Antibody mutations at the surface of a Kineosporia DsrE family protein

The binder covered a mixed surface of helix, strand and loop on a DsrE family protein from Kineosporia, where nonpolar side chains and exposed backbone lay among charged residues. All structures and binding outcomes below are predictions drawn from modelled interfaces, not measurements.

Target sequence, possibly a single domain: MADSLVIEVTVGADAPERCNQAFTVAAAACAGGVPVEVWLSGEAAWLGLPGRAGELTLDHTTPLSELLEIVLEVGRVRVCTQAATRRGISLDDLIEPITIGGAASYVERILRDGTQVVVY

Starting antibody Fv: VH: QVQLQESGPGLVKPSQTLSLTCSFSGFSKFEQGILIGWIRQPSGKGLEWLAHIYITGNPSYNPSLKSRLTISKDTSKNQVSLKITSVTAADTAVYFCARGGGMKARFDDWGQGTLVTVSS VL: DIQMTQSTSSLSASVGDRVTITCRASQDIDYDISWYQQKPGKAVKLLIYYARVPYSGVPSRFSGSGSGTDYTLTISSLQQEDFATYFCLQDDSSFYTFGQGTKLEIK

Structure prediction before any mutation:
Amino acid sequence: MADSLVIEVTVGADAPERCNQAFTVAAAACAGGVPVEVWLSGEAAWLGLPGRAGELTLDHTTPLSELLEIVLEVGRVRVCTQAATRRGISLDDLIEPITIGGAASYVERILRDGTQVVVY
Amino acid sequence: QVQLQESGPGLVKPSQTLSLTCSFSGFSKFEQGILIGWIRQPSGKGLEWLAHIYITGNPSYNPSLKSRLTISKDTSKNQVSLKITSVTAADTAVYFCARGGGMKARFDDWGQGTLVTVSS
Amino acid sequence: DIQMTQSTSSLSASVGDRVTITCRASQDIDYDISWYQQKPGKAVKLLIYYARVPYSGVPSRFSGSGSGTDYTLTISSLQQEDFATYFCLQDDSSFYTFGQGTKLEIK
Repeated sequence: MADSLVIEVTVGADAPERCNQAFTVAAAACAGGVPVEVWLSGEAAWLGLPGRAGELTLDHTTPLSELLEIVLEVGRVRVCTQAATRRGISLDDLIEPITIGGAASYVERILRDGTQVVVY
Repeated sequence: QVQLQESGPGLVKPSQTLSLTCSFSGFSKFEQGILIGWIRQPSGKGLEWLAHIYITGNPSYNPSLKSRLTISKDTSKNQVSLKITSVTAADTAVYFCARGGGMKARFDDWGQGTLVTVSS
Repeated sequence: DIQMTQSTSSLSASVGDRVTITCRASQDIDYDISWYQQKPGKAVKLLIYYARVPYSGVPSRFSGSGSGTDYTLTISSLQQEDFATYFCLQDDSSFYTFGQGTKLEIK
């Protein structure tokens, strides 16, 4: 049985349905008491900034901003270093508990015993 | 309110097994991903992480001590136990248990600690 | 193992002083550091996690900063109750490591 779930989200406004689905899964795992860590890369990196999840609209689903809030409450959100650098995003631009992390930390995290990894 | 209380033998003879129990309360069922960790502090020295266990998952051990350590849980009693085999005077310390809340913060609630002395 | 170094074992300061305490990691820990306050006879308290996020109920005079291998806890205006020992902890790996501690003493 897996102890924790890592979800990498590589899309944002460029693929709203896939992005929303990734956060739907993350929030559902949080509600089930599963430790969840979400990594944001590509266009998903923008979602780490205040207000940006609210700009993404998708009919007939839980708003992305609400799903992100659930994950921030009981899980962890990180932005990939190169995605942040490419977009000019600094730590001070991010929603307070969100941090920036590199590929070495990502690999260390996903190789921990009992980890399941999903990429959207 | 999360509360943690350590209990242990006070005095243990060299070469014996030290058994410690952490009893906790205020455990929310939302927080099935809580971890309980054990940390020790020899007199006048720093803190040393020994082990932790997710209430729903696998243990992790300090690699310098892992051959001597066993952490276990009894969720029906809200207890986590630590055993240290083959103790020596170097194992004399105050032993703390502490809670980490999912992915949000490490060791956000600590017990008061219990002194264990290893002496003939 | 990631090693955490708090090179200053004790500091003397006066009420009202600005105090900084530094931890250096043996490798990048990507903000996976937390800071703790220990006083005799009291439970250890979490102050700062994720390098910069204050824990609930922590006075605003406590702040954290840093990146990569170098991280700092700052107390902006020292109060009488802040005389204590301060520890950092890294959790970037599955094997957690504390710094040696820095004792903050009244001058």

The prefixes H: and L: mark the antibody's heavy and light chains, each numbered sequentially, and unprefixed residues belong to the target. Each candidate added two mutations to the running best, initially the starting design, and these were carried forward only where stated.

The first candidate, H:M103W/L:Y31L, replaced a CDR-H3 methionine lying against P35, V36, E37 and G75, and a CDR-L1 tyrosine resting on L91, T99 and I100. Modelling indicated severely impaired binding. No reliable pose emerged, so crowding by tryptophan and loss of the tyrosine's broad face were only possible explanations.

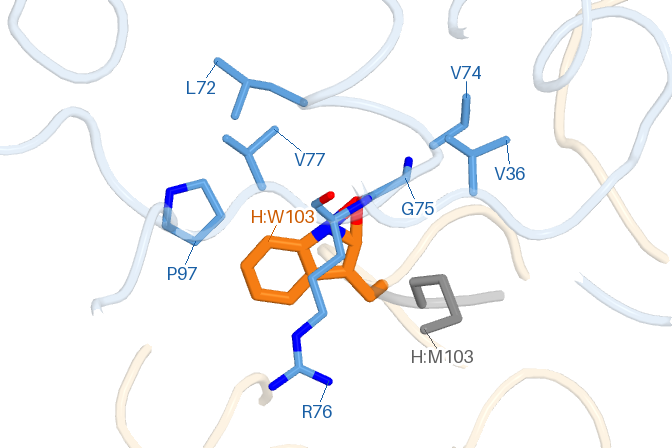
H:M103W near V36, G75 and R76, with the old side chain gray, the new one orange and target residues blue, as in all close-ups. Only one of the repeated predictions is pictured each time, with dashes for its possible hydrogen bonds; only those that persist from model to model count as bonds in the text.

L:Y31R/L:D91L changed the same tyrosine and a CDR-L3 aspartate that grazed R112. The predicted outcome was a large loss. The complex could not be placed confidently, though a charged arginine may have suited the partly nonpolar patch around L91 poorly.

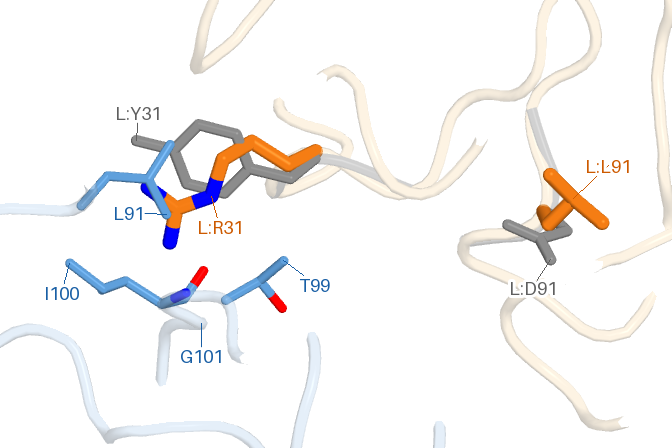
L:Y31R/L:D91L laid onto the earlier design's pose, near L91, T99 and I100.

L:R52K/L:S94I altered a CDR-L3 serine touching R112 and a CDR-L2 arginine that lay on L91, formed a salt bridge with D92 and hydrogen-bonded to the backbone of L91, E96 and I98. This variant was predicted to be a weaker binder. Isoleucine still touched R112, but lysine kept only the packing on L91, suggesting that charge alone could not replace arginine's branched array of hydrogen-bond donors.

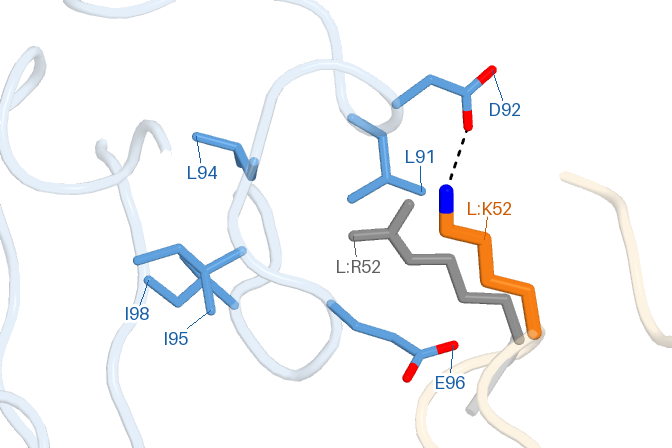
L:R52K beside L91, D92, E96 and I98.

L:Y50F/L:P54G fell within CDR-L2, where the tyrosine covered R76, P97 and T99 and the proline brushed E96. Compared with the running best, it produced about equivalent computed binding. Phenylalanine preserved the packing and glycine made no lasting contact, so the hydroxyl and the proline both seemed dispensable.

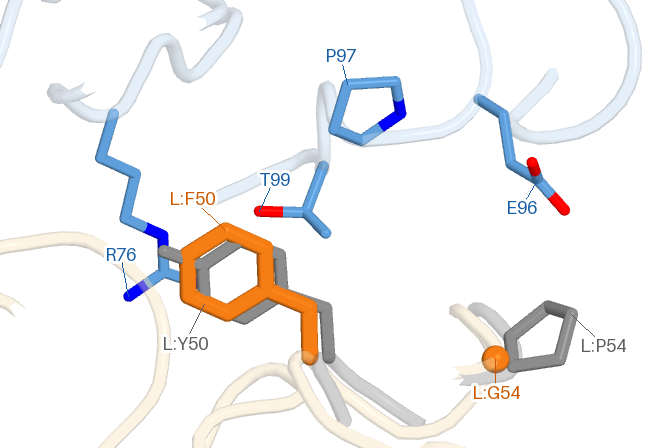
L:Y50F/L:P54G near R76, E96, P97 and T99.

L:Y50H/L:R52G exchanged that same ring and the arginine bonded to the loop around L91. With these in place, the modelled binder appeared to fall far short of the running best. No dependable pose was found. Removing the arginine's side chain was a plausible cause, although the smaller, more polar histidine may have contributed.

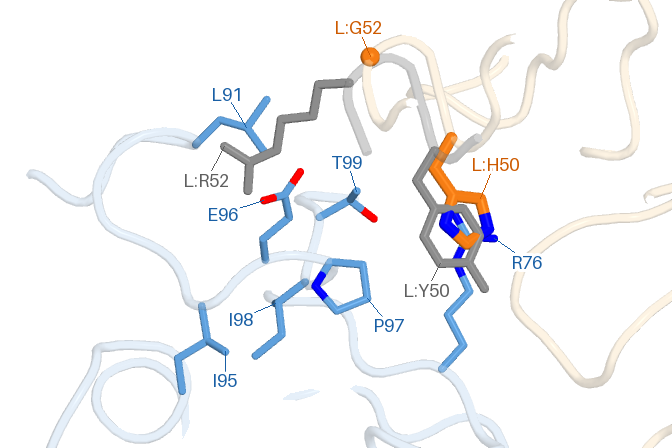
L:Y50H/L:R52G near R76, L91, E96, P97 and T99.

H:G57V/L:S93K enlarged two peripheral residues, one in CDR-H2 near D3 and one in CDR-L3 near E108 and R112. Its predicted interface was likely worse than that of the running best. Valine reached D3 and P35 and lysine reached E108, but H:M103 left E37 and L:D92 lost its hydrogen bond to S105. Bulk at the rim may have disturbed existing contacts.

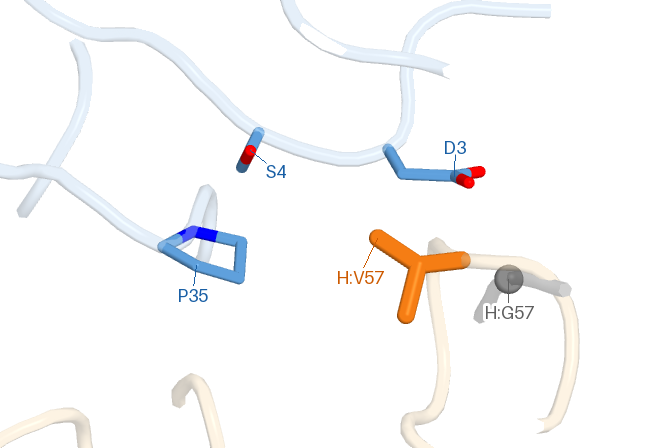
H:G57V beside D3, S4 and P35.

H:M103V/L:D30E changed the methionine over P35 to E37 and a CDR-L1 aspartate that touched G101 and hydrogen-bonded with R78, S105 and the G102 backbone. Modelling indicated improved binding, and the candidate became the running best. Valine retained P35, V36 and G75 and traded E37 for R76, while glutamate kept all but the R78 bond. H:F30 and H:K104 gained contact with V74, though L:Y31 and L:R52 lost I100 and I98, respectively. The compact valine may have let the heavy chain settle closer, but neither mutation could be credited alone.

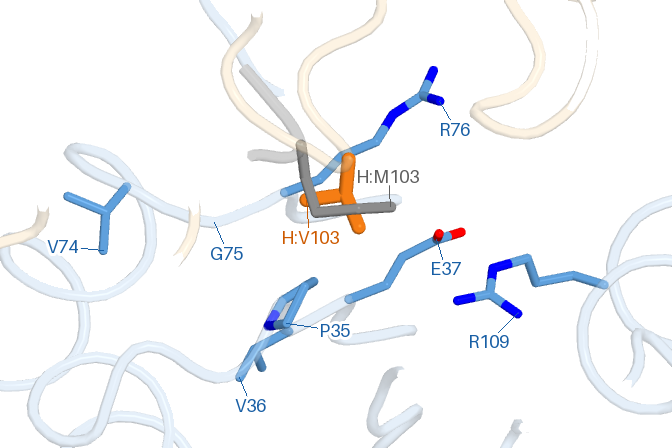
H:M103V among P35, V36, E37, G75 and R76.

H:G33F/L:D92F replaced a CDR-H1 glycine and a CDR-L3 aspartate whose backbones hydrogen-bonded to G33 and R112, respectively. The predicted result for target engagement was a loss. L:F92 kept its bond and lay against S105, but H:F33 found no stable partner and both recent V74 contacts disappeared. The ring may have displaced the heavy-chain loops.

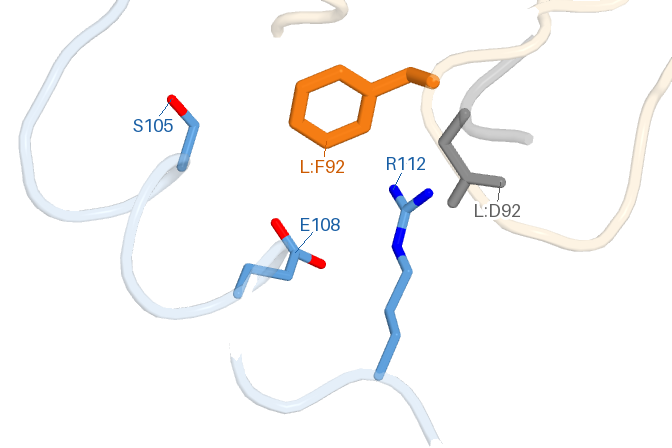
L:D92F near S105, E108 and R112.

L:D32N/L:P54Y changed a CDR-L1 aspartate salt-bridged to R76 and R78, along with the proline near E96. The variant was computed to bind more weakly. Asparagine retained only a hydrogen bond to R76, and tyrosine made no steady contact. The paired arginines probably favored a negative charge.

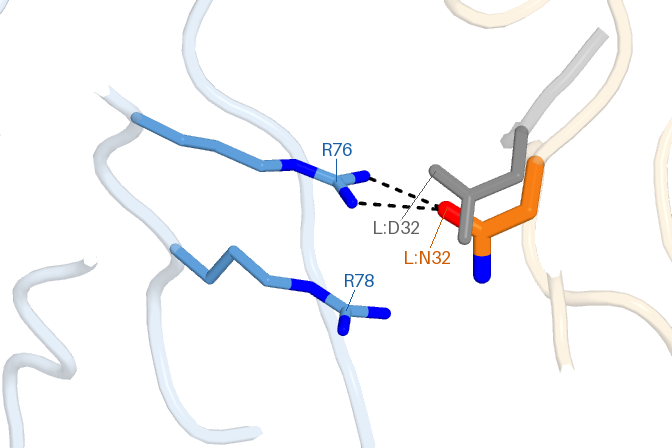
L:D32N facing R76 and R78.

L:D32E/L:R52K preserved the charges of the aspartate facing those arginines and of the arginine bonded to D92 and the L91 and E96 backbone. It produced much looser predicted binding. The salt bridges survived, but lysine lost the E96 bond, H:Y54 left P35 and L:D92 lost its bond to R112. Side-chain length and shape may therefore have mattered, although these changes did not fully explain so large a drop.

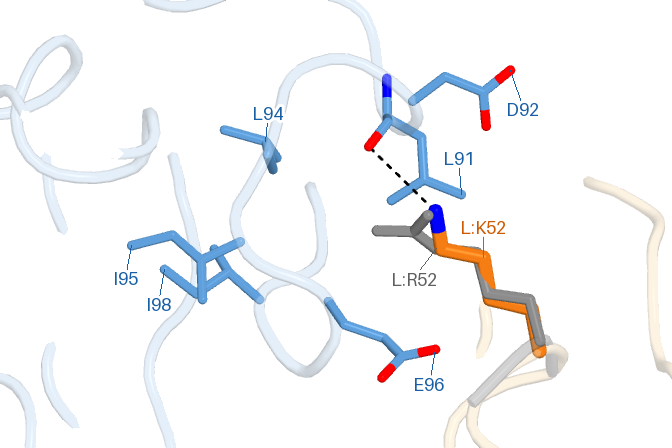
L:R52K near L91, D92 and E96.

H:F30T/L:S94Q replaced a CDR-H1 ring lying on E73 and V74 and the serine against R112. In the model, the binder appeared to underperform the running best. Threonine lost hold of the target and glutamine only skimmed E108 and R112, so reduced packing at either site could have been responsible.

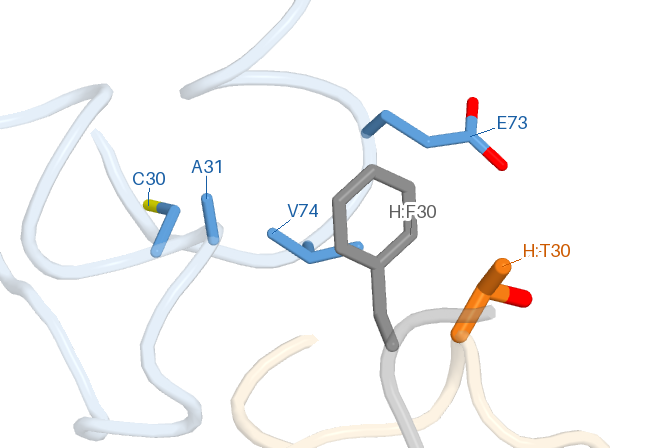
H:F30T near A31, E73 and V74.

H:Q32R/H:Y54S altered a CDR-H1 glutamine that grazed G32 and G33 and a CDR-H2 tyrosine resting on P35. Its computed interface was likely better, and it became the running best. Arginine lay against G33 and L:R52 gained packing on E96, while serine made no steady contact and H:F30 left V74. These modest shifts did not clearly explain the gain, but the tyrosine was evidently not essential.

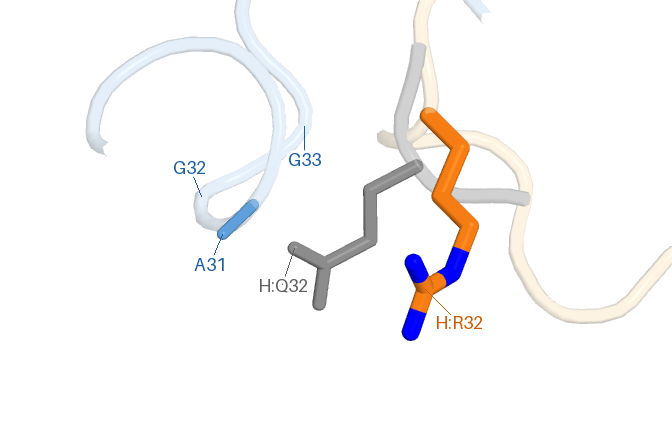
H:Q32R beside A31, G32 and G33.

H:T56R/L:S94Q lengthened a CDR-H2 threonine just touching M1 and D3 and the serine, now only brushing R112. Modelling indicated impaired binding. Arginine packed against M1 and D3, glutamine stayed marginal, and L:S93 lost a hydrogen bond it had been making to R112. That loss may have outweighed the added contact.

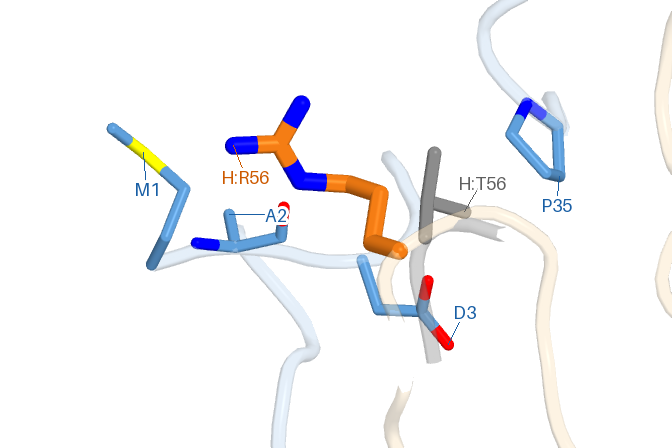
H:T56R near M1, A2, D3 and P35.

H:K104R/L:V53T changed a CDR-H3 lysine that touched V74 and bonded to the E73 backbone, and a CDR-L2 valine against E96. The predicted outcome was essentially no change. Arginine made only glancing contact, whereas threonine bonded to the E96 backbone and reached P97, and H:S54 bonded to D3. Gains and losses may have cancelled.

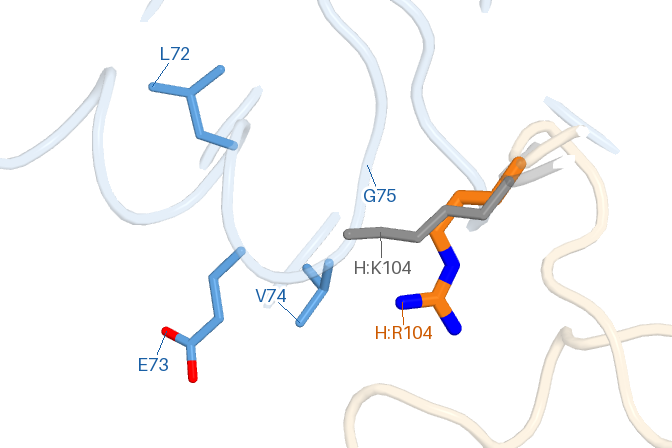
H:K104R near E73, V74 and G75.

H:G33F/L:S94Q revisited the glycine, by now barely in reach of G33 and P35, and the serine near R112. This variant was predicted to be the weaker binder. Phenylalanine spread over D3, G33, V34 and P35, yet the L:S93 bond to R112 again disappeared. The shared glutamine may have unsettled CDR-L3, though it was never tested alone.

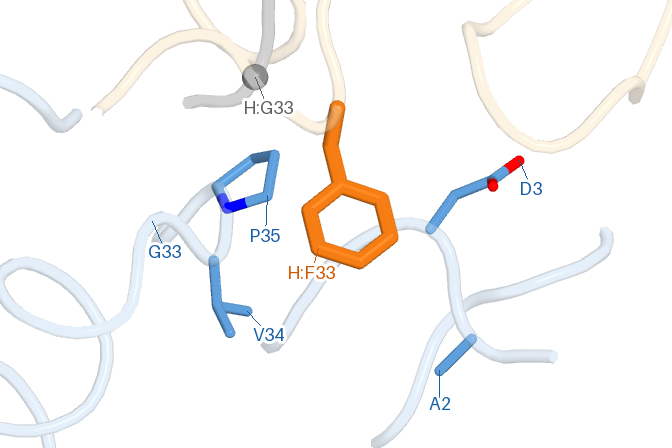
H:G33F near D3, G33, V34 and P35.

L:Y31E/L:P54H replaced the tyrosine on L91 and T99 and the proline beside E96. It produced looser modelled binding. Glutamate touched only L91, histidine had no stable partner, and L:R52 lost its salt bridge to D92, although L:E30 gained one to R78. As with leucine and arginine, the missing aromatic face was a plausible cause.

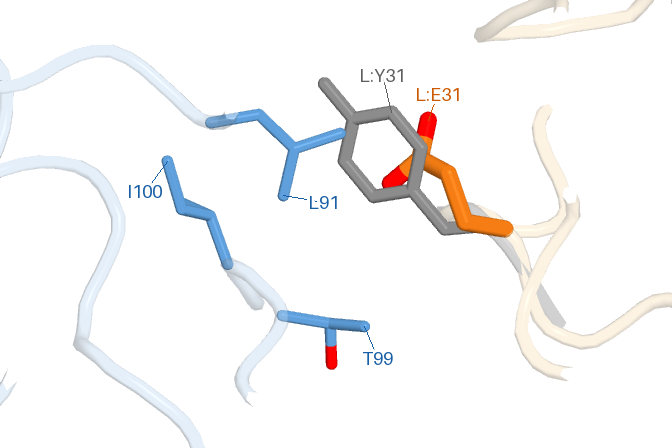
L:Y31E beside L91, T99 and I100.

L:E30V/L:D92E changed the glutamate engaging G101, G102 and S105, and the aspartate that bonded to R112 through its backbone while lying near the like-charged E108. The binder appeared, by prediction, to fall far behind the running best. Valine made only faint contacts. L:E92 bonded to S105 but remained near E108, and L:S93 lost its R112 bond. Losing the carboxylate at light-chain position 30 probably mattered, since valine's side chain cannot accept hydrogen bonds.

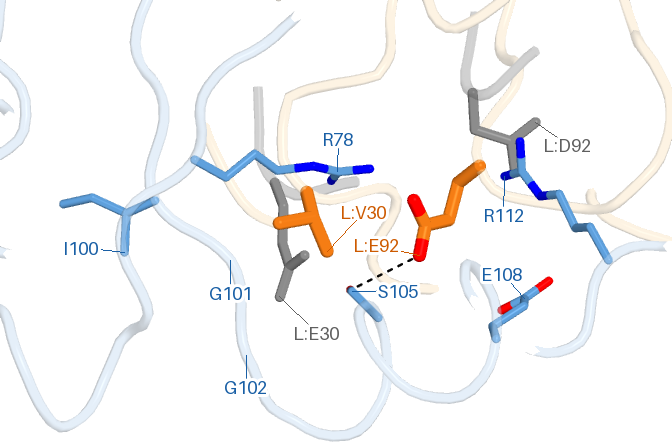
L:E30V/L:D92E near G101, G102, S105, E108 and R112.

The best design overall carried H:Q32R/H:Y54S/H:M103V/L:D30E. It had a confidently modelled interface and was predicted to bind better than the starting antibody.

Final sequence: VH: QVQLQESGPGLVKPSQTLSLTCSFSGFSKFERGILIGWIRQPSGKGLEWLAHISITGNPSYNPSLKSRLTISKDTSKNQVSLKITSVTAADTAVYFCARGGGVKARFDDWGQGTLVTVSS VL: DIQMTQSTSSLSASVGDRVTITCRASQDIEYDISWYQQKPGKAVKLLIYYARVPYSGVPSRFSGSGSGTDYTLTISSLQQEDFATYFCLQDDSSFYTFGQGTKLEIK

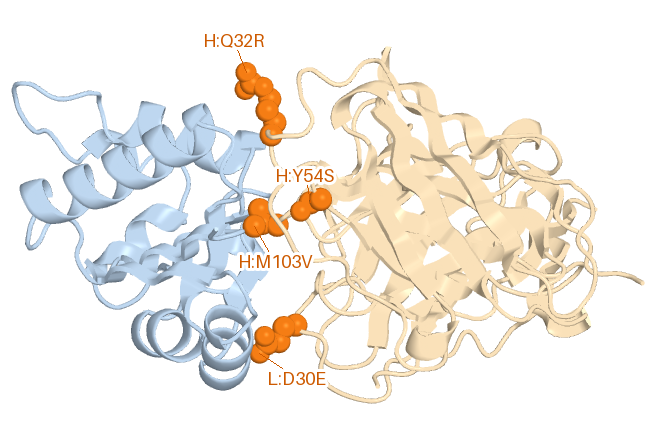
The whole final complex, with the target pale blue, the binder pale orange and side chains that differ from the start as orange spheres.

The predictions favored an interface carried largely by CDR-L1 and CDR-L2, although paired mutations left individual roles inferred. The target's R76 and R78 were best met by the short carboxylate of L:D32, and G102 and S105 by an acidic acceptor such as L:E30. The loop from L91 to E96 favored the multiple donors and positive charge of L:R52. Aromatic faces suited L91 and T99, under L:Y31, and R76 and P97, under L:Y50, where phenylalanine also served. On the heavy chain, the favored design placed compact, nonpolar H:V103 over P35, V36 and G75, with H:K104 at the E73 backbone and H:R32 against G33, where its contact accompanied a small H:S54.

The predictions disfavored candidates that replaced L:R52, even with lysine, removed the ring of L:Y31, neutralized or lengthened L:D32, or made L:E30 nonpolar. They also went against those that enlarged H:G33 or the CDR-L3 residues facing E108 and R112, where added contacts often came at the expense of existing ones.